Student: The target is a glutaredoxin domain-containing protein from Intestinibaculum porci, possibly just one domain of it, and the binder is a 90-residue minibinder.

Target: MKKLFVVLMLILSGCAKQKVTHIDVYYLTTCGACHALKSELTRYQKKHSALYVNYYDLDDETSLKRYTKLMKQLNVNENKTPLIVAKGSFVKIGYRAQDRQVLGKALATAMKGQVFHDQRFYLDPNAKKNTKTKG

Starting design: NPEKALEEFEESKRENREFLREMEEEREAAGLSPEEEREEREEEREMAKTAVEEAKTKLAALDEMPQSPERKRRRRAQFKAAIEVFGELV

A model of the two together, with the target as the first chain:
């Protein structure tokens, strides 16, 4: 009893060493790909509790401005949703059904604090400001 | 401009239907057990209910949003398309 309680307390208190990963998802409620992505991320989170997803509704002006700035930094002139940002690791523009498996690999890489490289993905344009990647 | 609104509506429906078709193909390729397939279809129906409800709410509030008339026209078409396409799944 006490030993199990102590282990539980250490797990909760030990979050300072836990690799907590935040991703930002820019989202429209009318976008089928956005809804499918949300379902997939929910399934992934069930298996990976250290992943946190911040959703930004593009009908909100502040979120839309952030989205527009990021898309300009990526030199993309299309209004594609969803936009998935794993700070210091990757950016994904759009989401297709075929992306299910590669997104899982990208998320796993981001949770390790590493840059994910794939031709279907972009580098985080702000990675040099906030990343330990580079040697 | 009613012609642009119709174009935006049809485009939005086509995009959402194409994605749903892609998801069905991916689900078929995954070789899911009957229980896994039932769970995913239930999640899809709940997602569709949420999408319809959110679209109806936003459509009703659209005139009050601080957006350009052109963006409001596009979003109205997109909300209507979402209600139709996701409504078919409910």
């Amino acid at each position: 009893m006490k030993k199990l309680f102590v282990v539980l307390m250490l797990i909760l208190s030990g979050c300072a060493k836990q690799k907590v990963t935040h991703i930002d998802v820019y989202y429209l409620t009318t976008c089928g790909a956005c809804h499918a992505l949300k379902s997939e991320l929910t399934r992934y989170q069930k298996k990976h509790s250290a992943l946190y997803v911040n959703y930004y509704d593009l009908d909100d002006e502040t979120s839309l401005k952030r989205y527009t700035k990021l898309m300009k930094q990526l030199n993309v002139n299309e209004n594609k949703t969803p936009l998935i940002v794993a700070k210091g690791s990757f950016v994904k523009i759009g989401y297709r059904a075929q992306d299910r498996q590669v997104l899982g690999k990208a998320l796993a890489t981001a949770m390790k604090g590493q840059v994910f490289h794939d031709q279907r993905f972009y580098l985080d344009p702000n990675a040099k400001k906030n990343t330990k990647t580079k040697g | 401009n009613p012609e642009k609104a119709l174009e935006e509506f049809e485009e939005s429906k086509r995009e959402n239907r194409e994605f749903l078709r892609e998801m069905e193909e991916e689900r078929e390729a995954a070789g899911l057990s009957p229980e896994e397939e039932r769970e995913e279809r239930e999640e899809e129906r709940e997602m569709a209910k949420t999408a319809v409800e959110e679209a109806k709410t936003k459509l009703a509030a659209l005139d009050e949003m601080p957006q350009s008339p052109e963006r409001k026209r596009r979003r109205r078409a997109q909300f209507k398309a979402a209600i139709e396409v996701f409504g078919e799944l409910v």

How does it sit?

Tutor: Its three helices meet the target around T29, T30, G32 and H35. Binder K58, R71 and R75 form salt bridges with target D59, while binder E22, E40 and E43 pair with target R96, R100 and R43, respectively. All structures and binding changes here are computational predictions, not observations.

Student: With that as the reference, the first trial is E43K+R75Y. E43 pairs with target R43, and R75 bonds to target T30 and D59. What happens?

Tutor: Predicted binding is far weaker, and no reliable pose emerges. Both mutations remove a complementary charge, which probably matters, but their effects cannot be separated.

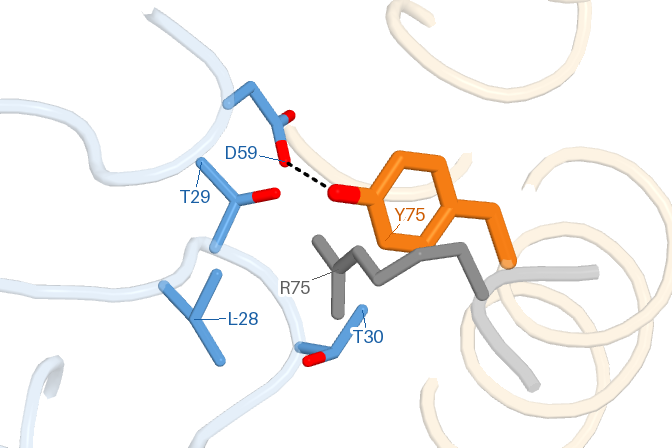
R75Y is shown near target T30 and D59, with the old side chain gray, the new one orange and target residues blue. Each close-up shows one of several predicted models, with close polar atoms joined by dashes; some don't hold up in repeat predictions, and the text doesn't count them.

Student: What about E22D+A82H? E22 forms a salt bridge with target R96, and A82 rests on target T30.

Tutor: The pair is computed to be unfavorable. H82 hydrogen-bonds to target H35 and the T29 backbone, but the shorter D22 loses its bridge. Binder N16 also loses its backbone bonds to the target, and R71 its bridge. The new bonds apparently fail to compensate.

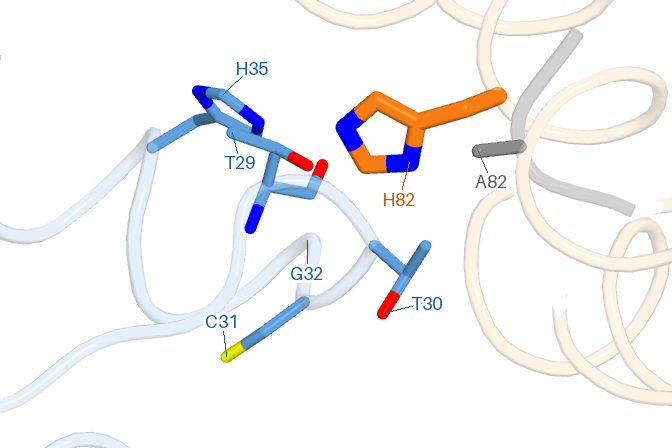
A82H is shown with target T29, T30 and H35.

Student: And A55S, at a helix 2 position with no steady target contact?

Tutor: The modelled interface improves, making this the reference. S55 only grazes target T30, and binder N16 loses its bonds to the target backbone, so the contacts don't explain the gain.

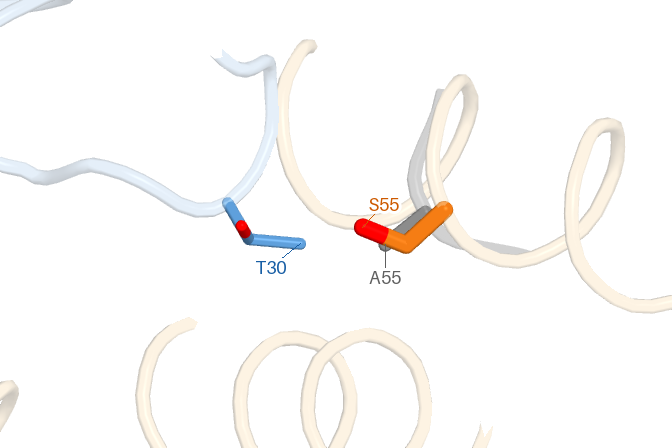
A55S is shown beside target T30.

Student: Next is E26K+R71H. E26 lies against target A97, while R71 now touches target L64 and hydrogen-bonds to the L58 backbone.

Tutor: This is expected to hurt. K26 still meets A97, but H71 has no stable contact. Histidine may lack the reach, though placing lysine near target R100 could also contribute.

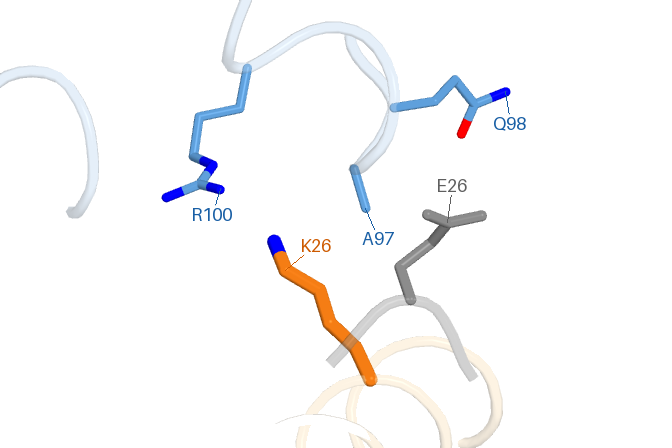
E26K is shown with target A97, Q98 and R100.

Student: How does M23S+K58E fare? M23 brushes target A97, and K58 bridges to target D57 and D59.

Tutor: The modelled interface deteriorates sharply, and the pose shifts. S23 still brushes A97, while E58 pairs with target K38. Repulsion from the two aspartates plausibly drives the move, although the charge reversal is not tested alone.

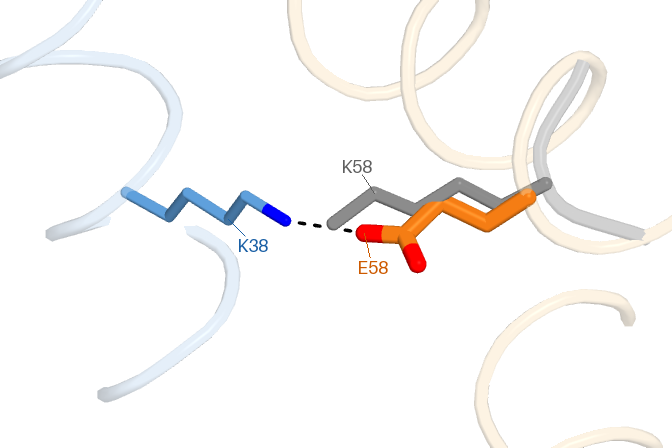
K58E is shown near target K38, with the old binder laid onto the new pose.

Student: Consider Q67Y+R75Y. Q67, in a loop, hydrogen-bonds to the backbone of target D59. R75 touches target L28 and bonds to T30 and D59.

Tutor: The combination is computed to be highly unfavorable. Both tyrosines make only glancing contact, and binder R71 loses its hold on target L58 and L64. Neutral rings seem poor substitutes for the polar network around D59.

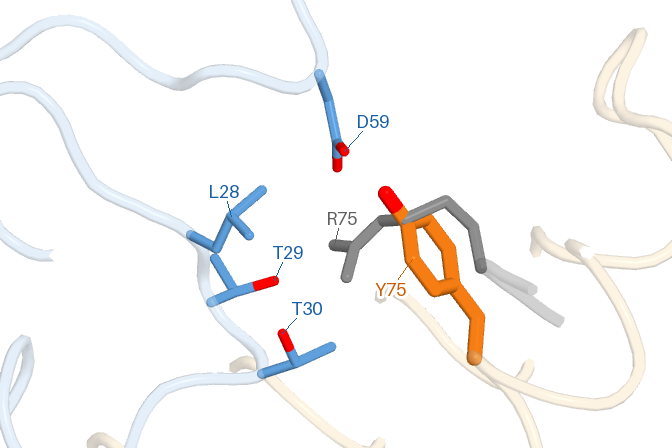
R75Y is shown with target L28, T30 and D59.

Student: What of R71F alone, at the arginine touching target L64 and the L58 backbone?

Tutor: Predicted binding is much weaker. F71 just skims target D59, and binder R75 loses its bond to target T30. Phenylalanine cannot donate a side-chain hydrogen bond, and its failure alongside histidine's suggests that this position prefers a long, flexible donor.

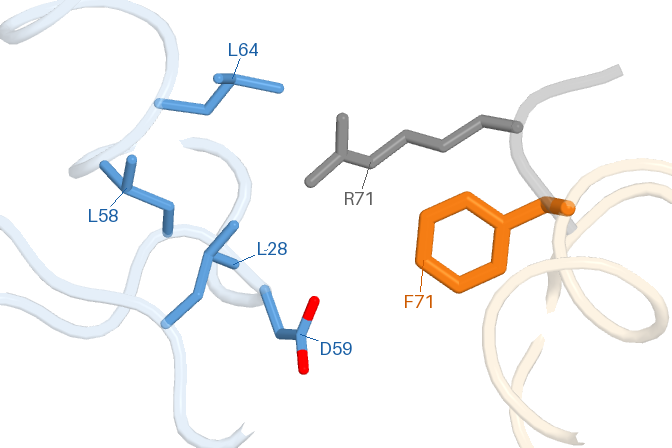
R71F is shown among target L28, L58, D59 and L64.

Student: Then comes K58R+R75L. Both original residues bridge to target D59, with K58 also reaching D57 and R75 also reaching T30.

Tutor: That is expected to hurt badly, and the binder's placement becomes uncertain. R58 preserves the charge, whereas leucine offers neither charge nor side-chain hydrogen bonds. I suspect R75L, but arginine's bulk at position 58 isn't cleared.

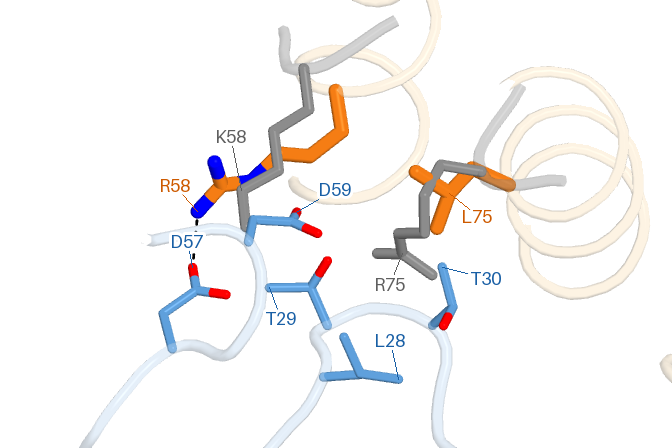
K58R+R75L is shown near target T30, D57 and D59.

Student: How about N16Q+Q78E? N16 lightly touches target T30 and G32, and Q78 rests against T30.

Tutor: Predicted binding is far weaker, with no dependable pose. The longer Q16 might crowd the target, or E78 might put a charge where it cannot be paired. Either remains a guess.

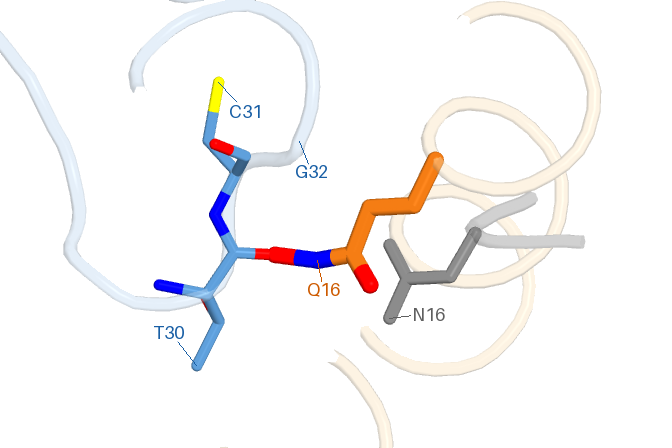
N16Q is shown with target T30, C31 and G32.

Student: And Q67E, at the glutamine bonded to the backbone of target D59?

Tutor: It is computed to be strongly unfavorable, and E67 makes no lasting contact. Glutamate is about the same size, but lacks the amide donor and brings negative charge toward an aspartate. Tyrosine also lost this bond, so the amide itself seems valuable.

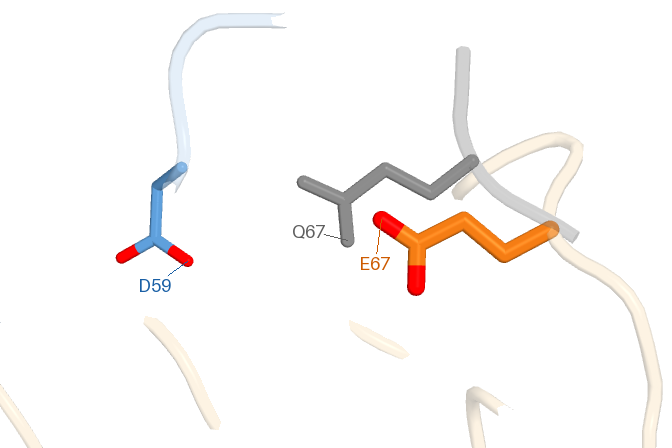
Q67E is shown beside target D59.

Student: The next trial is F19I+P66I. F19 lies on target G32, A33 and A36, while loop residue P66 grazes target E61.

Tutor: Predicted binding is stronger, and both mutations enter the reference. I19 keeps those contacts and adds target R96 and A97, while I66 skims D59. Binder N16 regains its backbone bonds, though R71 loses its own. A compact branched side chain may fit the small target residues better than a ring, but neither mutation is isolated.

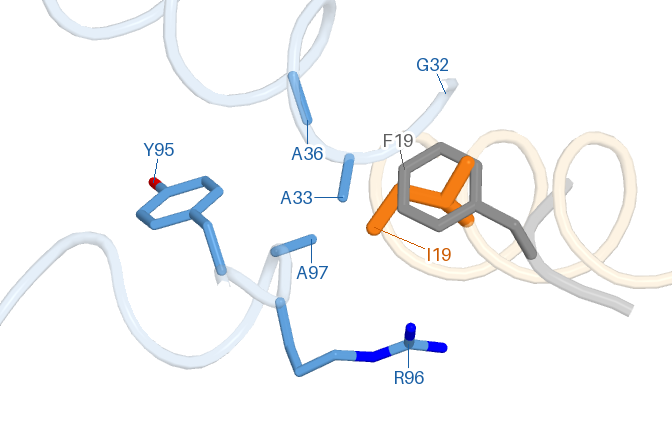
F19I is shown with target G32, A33, A36, R96 and A97.

Student: What does E37D+I66P do? E37 has no steady contact, and I66, which skims target D59, returns to proline.

Tutor: The modelled interface improves, giving a new reference. Neither new residue holds on to the target. Binder E40 gains a bridge to target R100, while N16 loses its bonds again and I19 leaves target A36. The bridge may help, but the contacts don't show which mutation is responsible. Isoleucine at 66 is evidently dispensable.

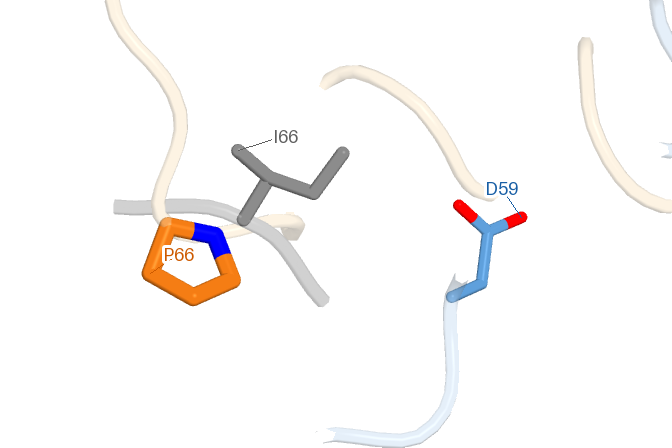
I66P is shown near target D59.

Student: Now E43Y+K58F. E43 lies along target S39, T42 and R43 and pairs with K46. K58 touches target T29 and bridges to D57 and D59.

Tutor: This is expected to hurt greatly, and no trustworthy pose is found. Neutral rings replace charged partners on separate parts of the interface, probably costing salt bridges at both.

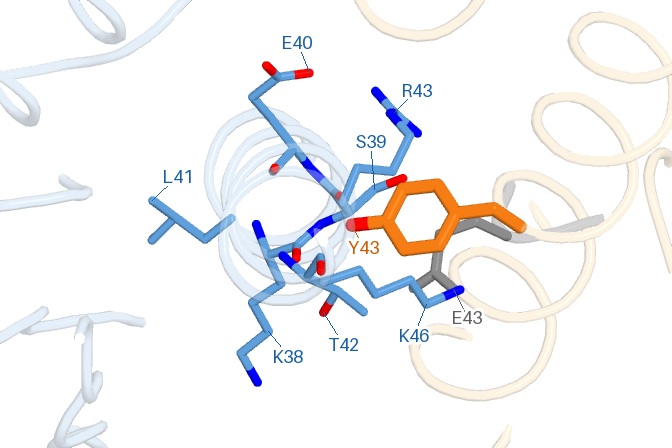
E43Y is shown near target S39, T42, R43 and K46, with the variant laid onto the earlier design's pose.

Student: What about E22A+A30I? E22 pairs with target R96 and touches Q98, while A30 is in faint contact with target R100.

Tutor: Predicted binding is essentially unchanged, so the reference stays. A22 gives up the bridge, and I30 settles against R100. Either the new packing offsets the loss, or that bridge contributes little. The latter would mean that D22 need not explain the earlier E22D+A82H result.

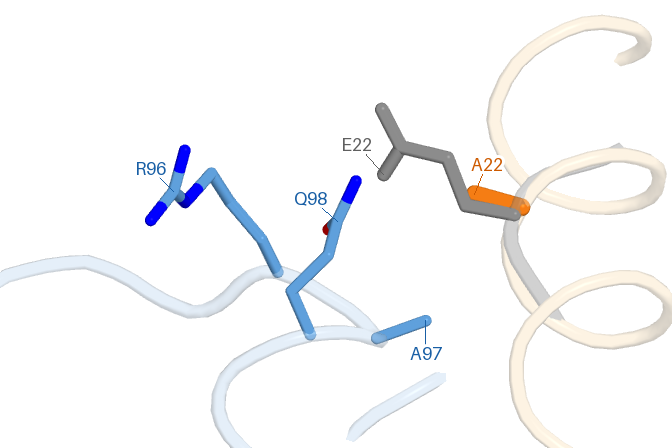
E22A is shown with target R96, A97 and Q98.

Student: And E36D+R75P? E36 has no stable target contact, and R75 bridges to target D59.

Tutor: The modelled interface deteriorates. Neither replacement makes steady contact, and binder I19 loses touch with target R96. Proline removes the bridge and may distort helix 3, making it the likelier cause.

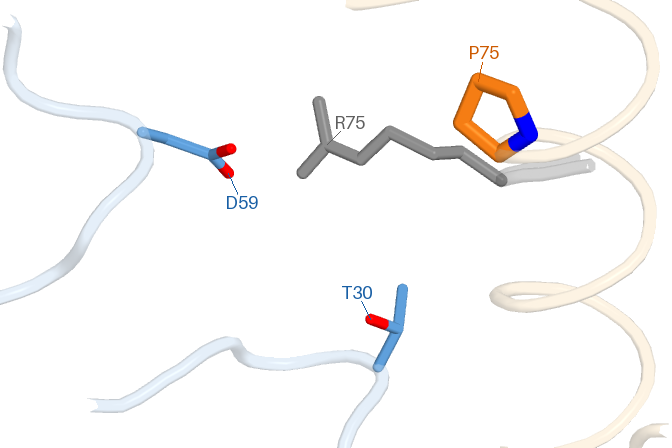
R75P is shown with target T30 and D59.

Student: How does E18Q go, given that E18 only brushes target R96?

Tutor: It is computed to be about neutral and is not kept. Q18 brushes R96 too, although binder F86 loses contact with target G32. The charge at this peripheral position seems to matter little.

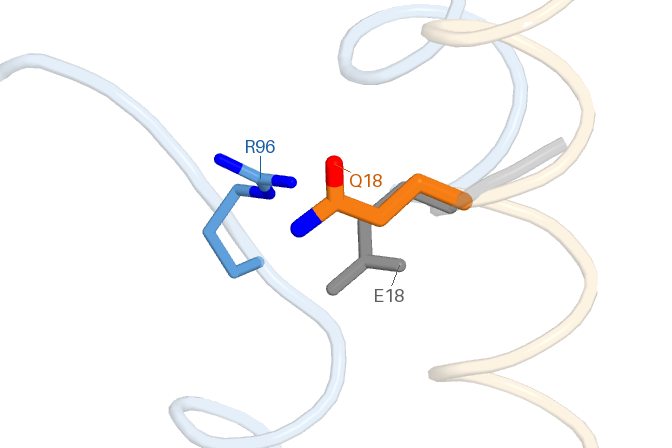
E18Q is shown beside target R96.

Student: What happens with A51I+F86V? Both original residues lie against target H35, and F86 also covers G32.

Tutor: Predicted binding is much weaker, and the binder shifts. I51 still touches H35, but V86 loses steady contact. Binder E40 and E43 lose their bridges to target R100 and K46, though E26 picks up R100. Extra bulk at 51, lost coverage at 86, or both may unseat the helices.

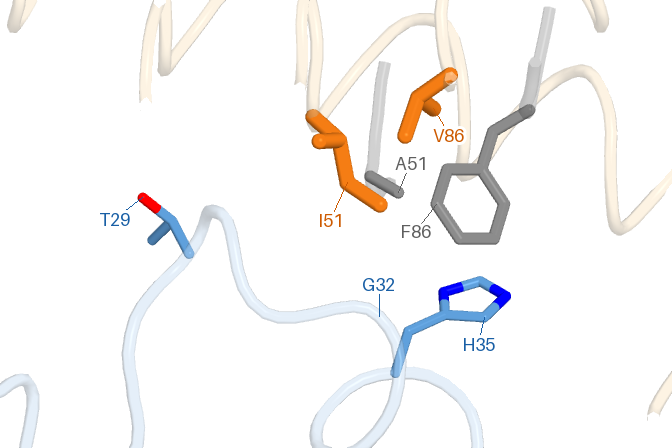
A51I+F86V is shown with target T29, G32 and H35.

Student: Which design is best overall?

Tutor: The one carrying F19I+E37D+A55S, with P66 restored. Its predicted binding is far stronger than the starting design's, and its interface is modelled with confidence.

Final design: NPEKALEEFEESKRENREILREMEEEREAAGLSPEEDREEREEEREMAKTAVEESKTKLAALDEMPQSPERKRRRRAQFKAAIEVFGELV

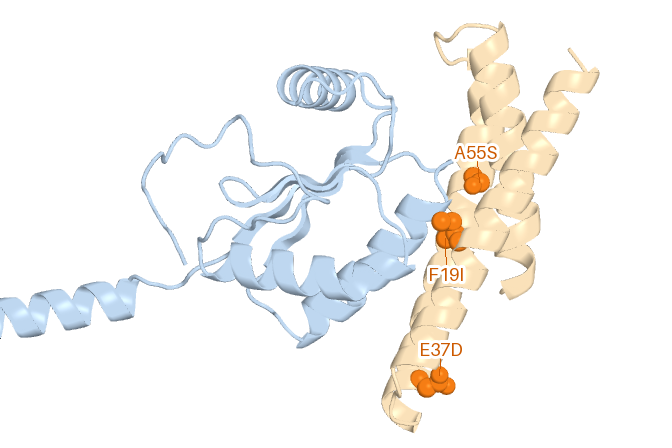
The final complex shows the target in pale blue and the binder in pale orange, with side chains that differ from the start as orange spheres.

Student: So what does this target want from a binder?

Tutor: The predictions favor complementary charges around a closely fitting center. Binder K58 and R75 supply positive charge to target D59, with K58 also reaching D57. Binder E40 and E43 supply negative charge to target R43, R100 and K46. Between these regions, the favored design has branched I19 on target G32 and A33, with M47, small A51 and aromatic F86 around H35, and Q78 and F79 against T30. Much of this evidence comes from paired mutations, so individual preferences are tentative.

Single mutations support serine at binder position 55, glutamine at 67 and arginine at 71, although none is a main contact in the final model. Binder positions 18 and 22 look more tolerant. The predictions argue against acidic residues near target D59, rings in place of the polar residues at binder positions 43, 58, 67, 71 and 75, and swapping bulk between binder positions 51 and 86.